# Tuning a minibinder against an HxlR-family regulator

The starting design was a 66-residue helical minibinder that laid its third helix across a bacterial HxlR-family transcriptional regulator.

Target sequence: MAKEHYGCPVQATINLLSGKWKVQILWHLSFQPLRFAELRRKLPKITEKVLTEQVRLLEAGGLVQRDVTPSVPPAVTYSLKPEGERLIPMLANLCDWGSQHFHMLPSLPRPKQPVVDHAETLIAAS

Starting binder: SELEEQIEEEIAEYEQDVEEDPDVADDPDTQMQFFIIQALYYILALQQGDERGAARAMDFMRRLSQ

Structure prediction before any mutation:
């Protein structure tokens, strides 16, 4: 009866993505790698302290990587790791399901997708 | 249930955010964030047979979709 985090993969996914910001961060990084200040500008309501914490949690969760370019001052760029990249289409599918089910939710911009065979794209659009 | 409490806490946080900044209700990124988390809570409620939790999560998803 008692819910156990390690025994339920859906709960573990919620814990990984929970809060107000993590999905938003992943979504913006799906379009391109972003520096910290660029990511902050995409999320104008987030404070610097909160954004720092959120990207650290996403990095610890294996979804985001942090790259430091040696310069003065050092340039830090955030991007999706492969596991984070794989998660994006699943999140997009949830949004699409909701849009279909409720007939109301505006379509969000699609995340960047690798260029694929046109036949696959046409089938999905049909 | 404990899951119902988690769902209600998420809803309460959204309500507080909108009260503090009404633009939150019109921000597609914020709406997407809350919708996706609530959809996962809905799936979890179904897996646990928590009918009240599932109904509450579905209701909130409907509200987020306007």
């Amino acid at each position: 009866m008692a819910k156990e985090h390690y025994g339920c993969p859906v709960q573990a996914t919620i814990n990984l993505l929970s809060g107000k910001w993590k999905v938003q961060i992943l979504w913006h990084l799906s379009f391109q790698p972003l520096r910290f200040a660029e990511l902050r500008r995409k999320l104008p309501k987030i404070t610097e302290k909160v954004l720092t914490e959120q990207v650290r949690l996403l990095e610890a969760g294996g979804l985001v990587q942090r790259d430091v370019t040696p310069s003065v001052p050092p340039a830090v760029t955030y991007s999706l790791k492969p596991e984070g990249e794989r998660l994006i289409p699943m999140l997009a599918n949830l949004c699409d399901w909701g849009s279909q089910h409720f007939h109301m939710l505006p379509s969000l911009p699609r995340p960047k997708q690798p260029v694929v065979d046109h036949a696959e794209t046409l089938i999905a659009a049909s | 249930s404990e899951l119902e409490e988690q769902i209600e806490e998420e809803i309460a946080e959204y309500e507080q955010d909108v009260e503090e900044d009404p633009d939150v209700a019109d921000d597609p990124d914020t709406q997407m964030q809350f919708f996706i988390i609530q959809a996962l809570y809905y799936i979890l409620a179904l897996q646990q047979g928590d009918e009240r939790g599932a109904a509450r999560a579905m209701d909130f998803m409907r509200r987020l979709s306007q």

Along that helix, Phe35, Ile36 and Leu40 met a largely hydrophobic surface, while Gln33 hydrogen-bonded to the target's backbone. On one flank, acidic binder residues paired with target Lys20 and Lys45; on the other, the fourth helix rested against target Trp97 and Phe102.

All structures and binding outcomes here were computed, not measured.

## I36F + M61Y

Binder Ile36 touched target Val23, Leu91 and Cys95, and binder Met61 touched target Trp97 and Phe102. The predicted effect on binding was strongly detrimental compared with the start. No reliable pose emerged, perhaps because an aromatic ring overcrowded one of these sites.

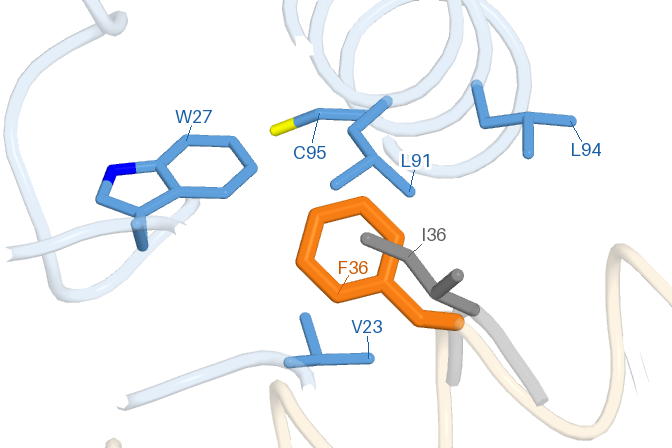
I36F near target Val23, Leu91 and Cys95, with the old side chain gray, the new one orange and target residues blue. Only one of the repeated predictions is pictured each time, with dashes for its possible hydrogen bonds; only those that persist from model to model count as bonds in the text.

## D29W + I36W + L40V

Flanking binder Ile36, Asp29 hydrogen-bonded to target His28 and Leu40 met target Ile14 and Leu94. The modelled interaction lost much of its strength against the start. The binder could not be placed confidently; the tryptophans may have been too bulky.

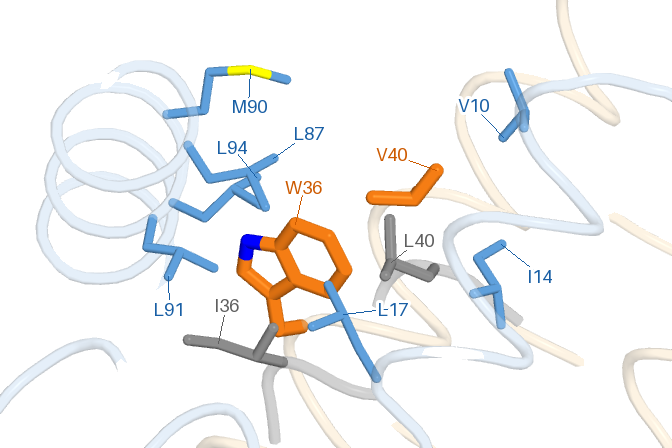
I36W and L40V near target Ile14, Leu91 and Leu94.

## S1D + T30A + F34Y

Binder Thr30 grazed target Gln24, while binder Ser1 and Phe34 had no steady partners. The mutations appeared inconsequential for predicted binding and were not kept. Ala30 and Tyr34 only brushed target Gln24 and Lys20, respectively, so probably little was at stake.

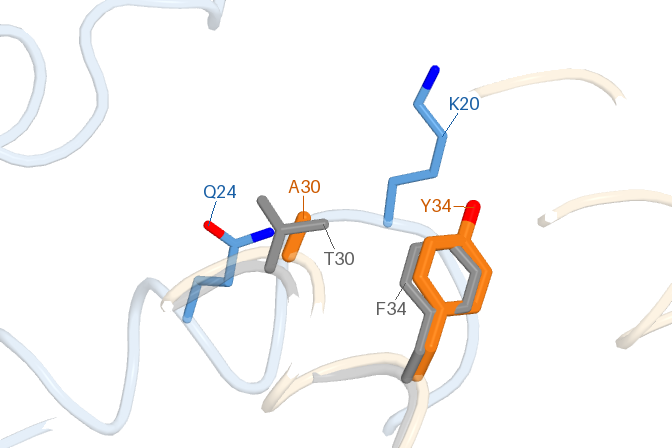
T30A and F34Y beside target Lys20 and Gln24.

## E10S + Q33T + L44F + Q48W

Binder Gln33 bonded to the target backbone between Leu17 and Gln24, and binder Leu44 touched target Cys8, Val10, Gln11 and Ile14. The other two positions lacked steady contacts. What this set did, basically, was sharply reduce predicted binding. No dependable pose remained, possibly because threonine was too short to reach that backbone.

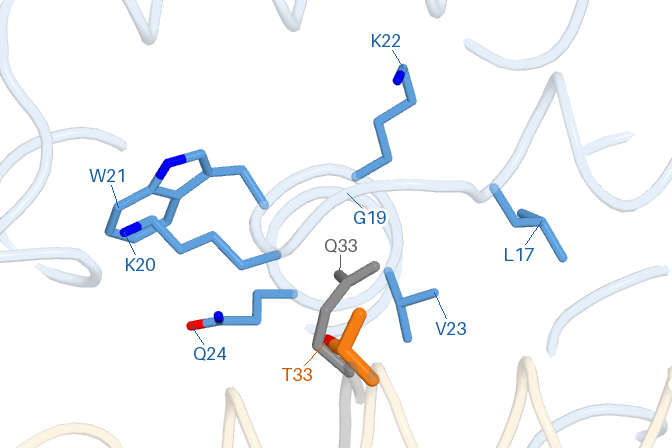
Q33T beside target Leu17 and Gly19 through Gln24.

## Q33N + I36V

This design shortened both the binder's backbone-bonding Gln33 and its hydrophobic Ile36. The predicted effect was favorable, making it the best design so far. Asn33 bonded to the backbone of target Gly19, Val23 and Gln24, and Val36 still touched target Val23. Similar chemistry in less space may have let the helix settle better.

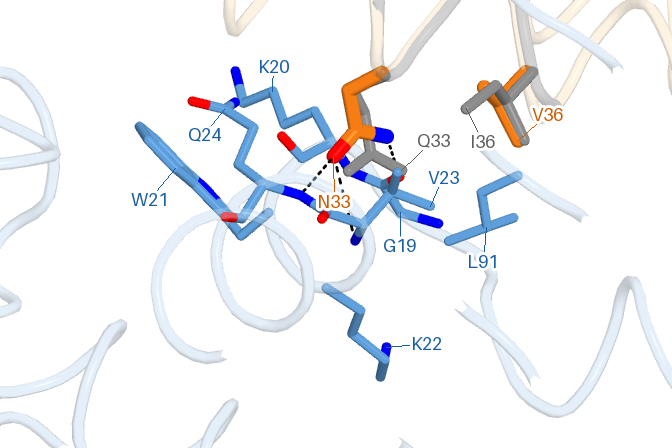
Q33N and I36V near target Gly19, Val23, Gln24 and Leu91.

## E10Q + T30V

Binder Glu10 had no steady partner, and Thr30 skimmed target Gln24. The computed interaction lost strength against the best design so far. Contacts at both positions were unchanged and do not explain the drop.

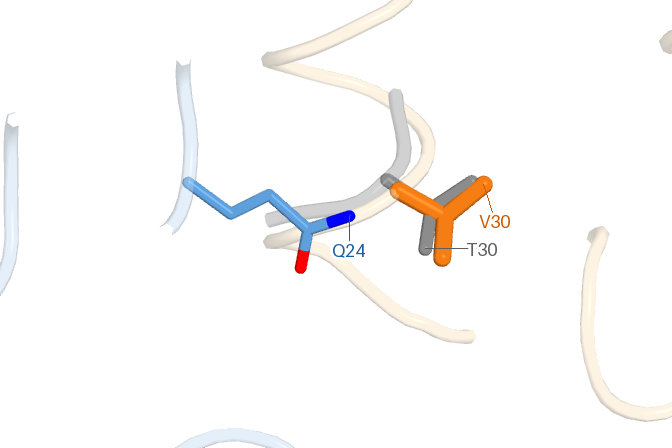
T30V beside target Gln24.

## D29E + F35V + L40F + I43L

Along the binder's third helix, Asp29 met target His28, Phe35 covered target Trp97, Gly98 and Phe102, Leu40 met target Ile14 and Leu94, and Ile43 touched target Val10. The set appeared highly detrimental to predicted binding. It gave no trustworthy pose; removing one ring and adding another may have spoiled the fit.

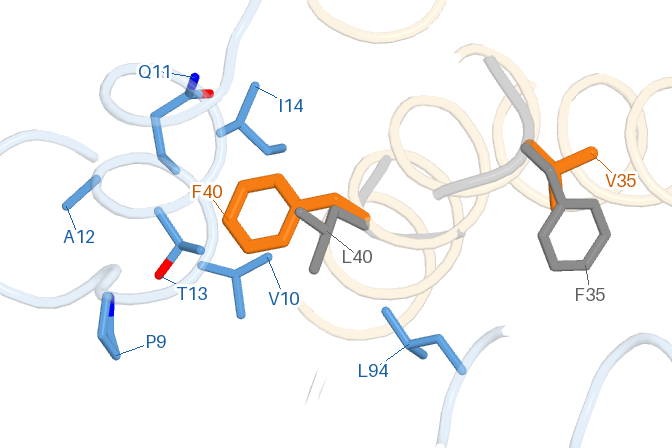
L40F and F35V laid onto the earlier design's pose, near target Val10, Ile14 and Leu94.

## D29L + T30V + Y41N

Binder Asp29 contacted target Gln24 and His28, Thr30 grazed that same glutamine, and Tyr41 leaned on target Ile14. These mutations boosted predicted binding and were carried forward. Leu29 gave up a hydrogen bond but added target Trp27 and Leu108, while Val30 and Asn41 made only glancing contact. The hydrophobic packing plausibly helped, though it was not tested alone.

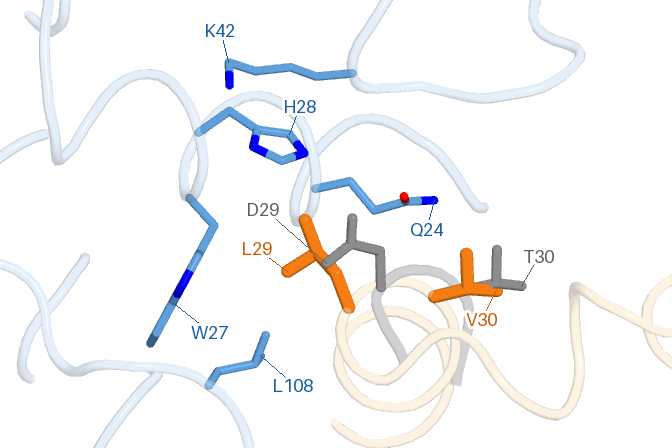
D29L and T30V near target Gln24, Trp27, His28 and Leu108.

## P28T + M32S + Q48R

Binder Pro28 touched target Ser107 and Leu108, and Met32 nestled among target Val23, Trp27, Cys95 and Leu108. Binder Gln48 had no steady contact. The effect on computed binding was severely detrimental. No convincing pose formed, perhaps because small, polar serine could not fill methionine's greasy site.

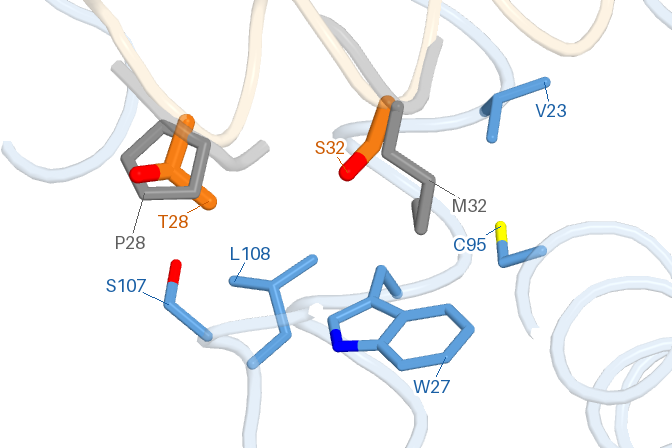
M32S and P28T laid onto the earlier design's pose, near target Trp27, Cys95 and Leu108.

## Q6N + E10Q + D17S + L44A

Binder Asp17 formed a salt bridge with target Lys20, and Leu44 touched target Cys8, Gln11 and Ile14. Binder Gln6 and Glu10 lacked steady partners. The predicted interaction gained strength over the best design so far, and all four mutations stayed.

Ser17 hydrogen-bonded to target Lys20, whose backbone gained bonds from binder Glu13 and Asn33. Ala44 met target Val10. Smaller side chains may have allowed a closer fit around the lysine's loop.

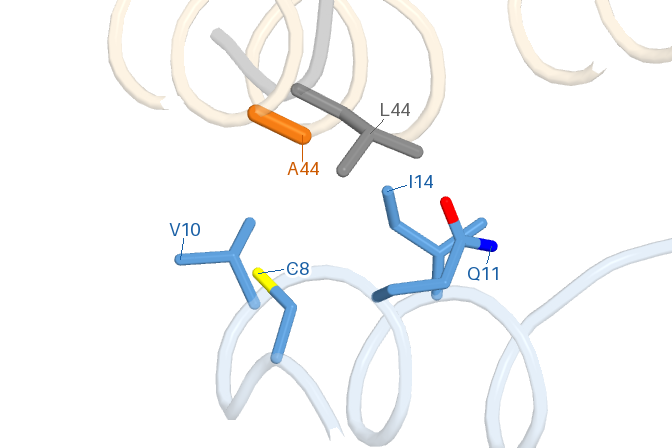
L44A near target Cys8, Val10, Gln11 and Ile14.

## L29I + L40Y

Binder Leu29 lay against target Gln24, Trp27 and His28, and Leu40 against target Val10, Ile14 and Leu94. The pair appeared very damaging to modelled binding. The pose became uncertain; tyrosine's size and hydroxyl may have suited that hydrophobic patch poorly.

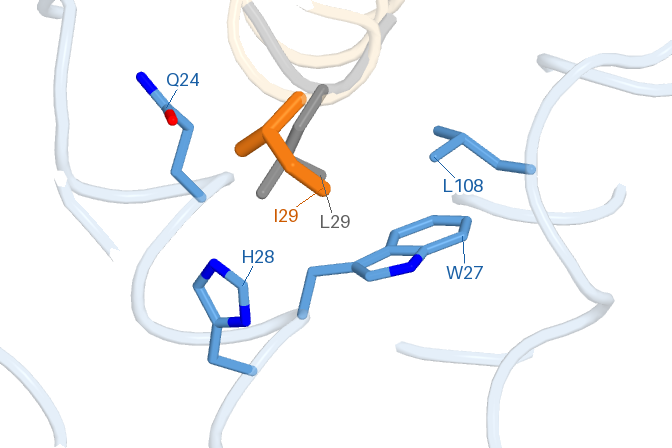
L29I laid onto the earlier design's pose, near target Gln24, Trp27 and His28.

## N33V + I37Y

Binder Asn33 bonded to the target backbone, and Ile37 touched target Leu17 and Ser18. What this pair did was greatly reduce expected binding. No reliable placement was found. Valine cannot make side-chain hydrogen bonds, a likely cost, although the bulky tyrosine could also have been responsible.

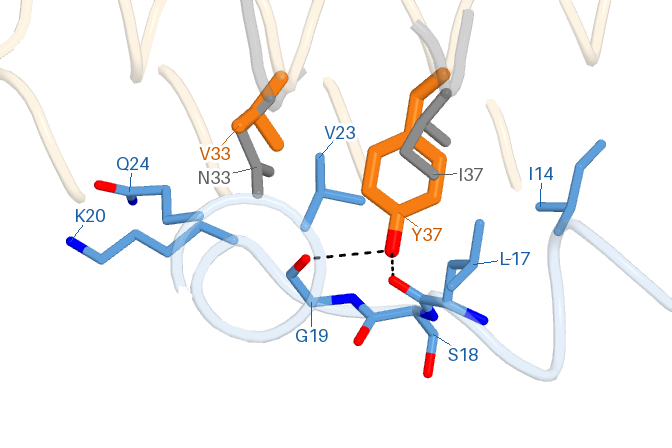
N33V and I37Y near target Leu17, Ser18, Gly19 and Lys20.

## S17F + V36Y + L40G

Binder Ser17 bonded to target Lys20, while Val36 and Leu40 shared the hydrophobic surface around target Leu94. The predicted effect was strongly unfavorable. No clear pose survived, which could reflect crowding at position 36, a cavity at 40 or the lost hydrogen bond.

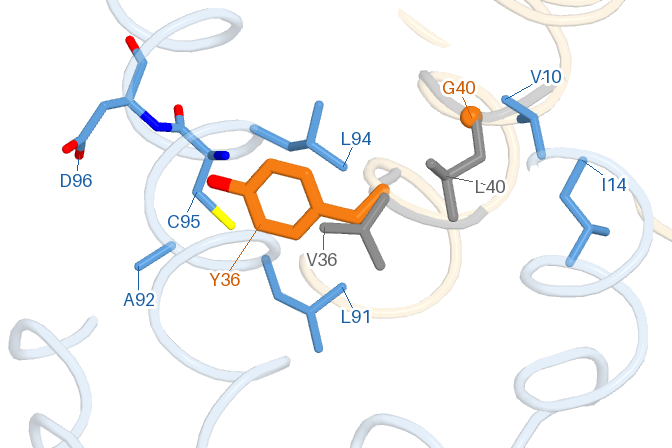
V36Y and L40G laid onto the earlier design's pose, near target Ile14, Leu91 and Leu94.

## M32L + F34Y + M61L

Binder Met32 sat by target Trp27 and Cys95, Phe34 against target Lys20, and Met61 against target Trp97 and Phe102. The computed interaction was far weaker than in the best design so far. Leu32 kept its partners, but Leu61 lost target Trp97, and Tyr34 only grazed target Lys20, whose backbone bond to binder Glu13 vanished. Loosening on both flanks may have added up.

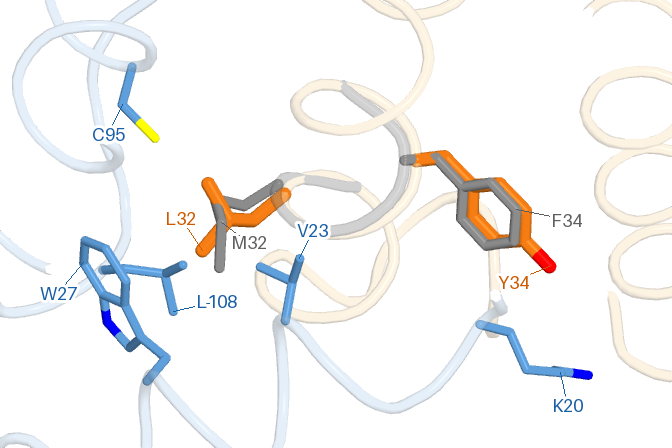
M32L and F34Y near target Lys20, Trp27 and Cys95.

## S17D + M32L + N33Q + A44L

Binder Ser17 and Asn33 bonded to target Lys20, Met32 packed around target Cys95, and Ala44 touched target Val10. The set, which included three reversions, appeared detrimental to predicted binding. Gln33 bonded more widely along the target backbone, but Leu32 lost target Cys95 and binder Glu13 lost its backbone bond. Gains at one residue apparently did not offset losses nearby.

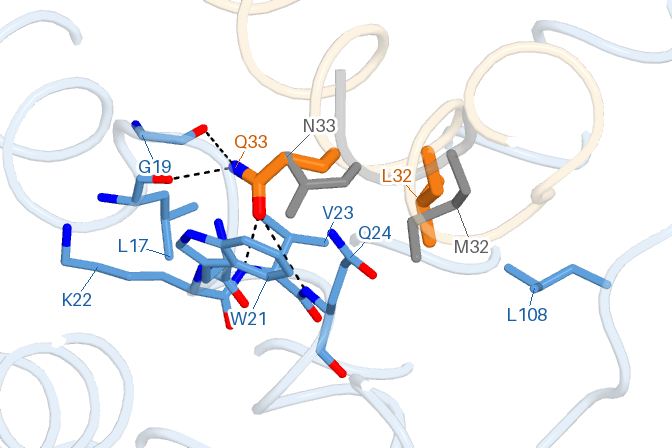
N33Q and M32L near target Gly19, Val23, Gln24 and Leu108.

## F34Y + A44I + M61W

Binder Phe34 touched target Lys20, Ala44 met target Val10, and Met61 met target Trp97 and Phe102. Basically, these mutations cut predicted binding steeply. The binder found no dependable pose, perhaps because every replacement added bulk.

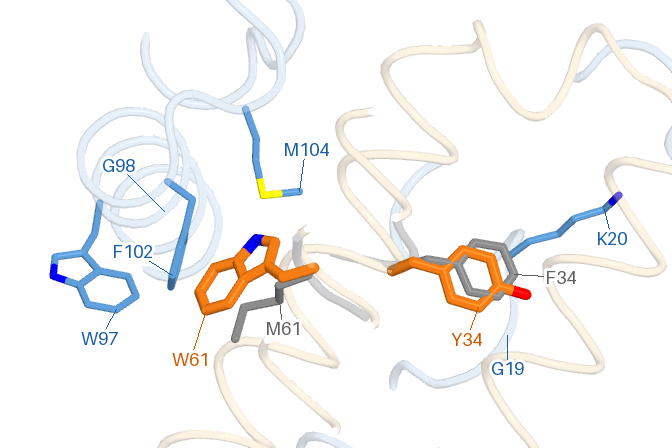
M61W and F34Y near target Lys20, Trp97 and Phe102.

## V24D + Q31I + E51K

Val24, on the binder's second helix, brushed target Lys20; binder Gln31 and Glu51 had no steady partners. The effect on predicted binding was favorable, and the mutations were kept. Asp24 formed salt bridges with target Lys20 and Lys45, Ile31 grazed target Met104 and Leu108, and Lys51 stayed unengaged. Binder Gln10 also gained a bond to the backbone of target Gly19. Charge pairing is a plausible explanation, though no design isolated it.

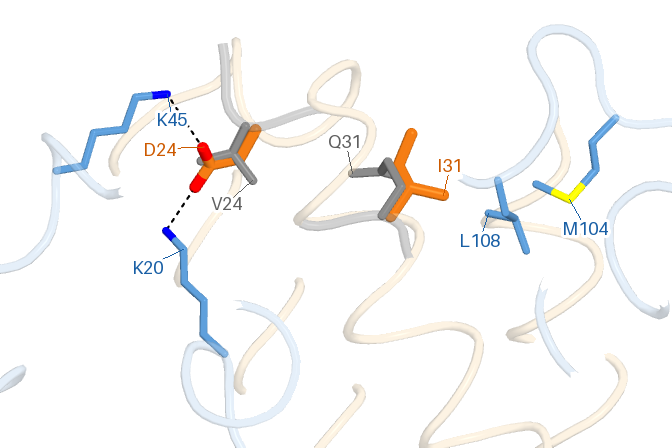
V24D and Q31I near target Lys20, Lys45, Met104 and Leu108.

## The final design

That last design was the best overall, with a confidently modelled interface and far better predicted binding than the start. It carried Q6N + E10Q + D17S + V24D + D29L + T30V + Q31I + Q33N + I36V + Y41N + L44A + E51K. Not all of these necessarily helped: E10Q and T30V had fared worse as a pair.

Final binder: SELEENIEEQIAEYEQSVEEDPDDADDPLVIMNFFVIQALNYIAALQQGDKRGAARAMDFMRRLSQ

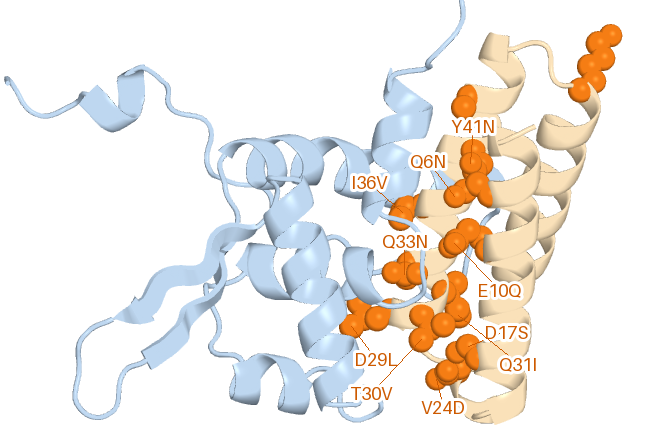
The final complex, with the target pale blue, the binder pale orange and side chains that differ from the start as orange spheres.

## What this target wants

The predictions favor a hydrophobic face on the binder's third helix: leucine at 29, methionine at 32, phenylalanine at 35, a compact aliphatic residue at 36 and leucine at 40. Methionine at binder position 61 extends that packing over target Trp97 and Phe102.

They also favor an amide at binder position 33 to bond with the target backbone, with asparagine in the leading designs. Around it, polar or acidic side chains at binder positions 10, 13, 17, 21 and 24 engage target Gly19, Lys20 and Lys45.

Because mutations came in groups, the warnings are inferences. The predictions argue against aromatics at binder position 36, replacing Leu40 or Met61, putting a small polar residue at 32, and giving up the amide at 33.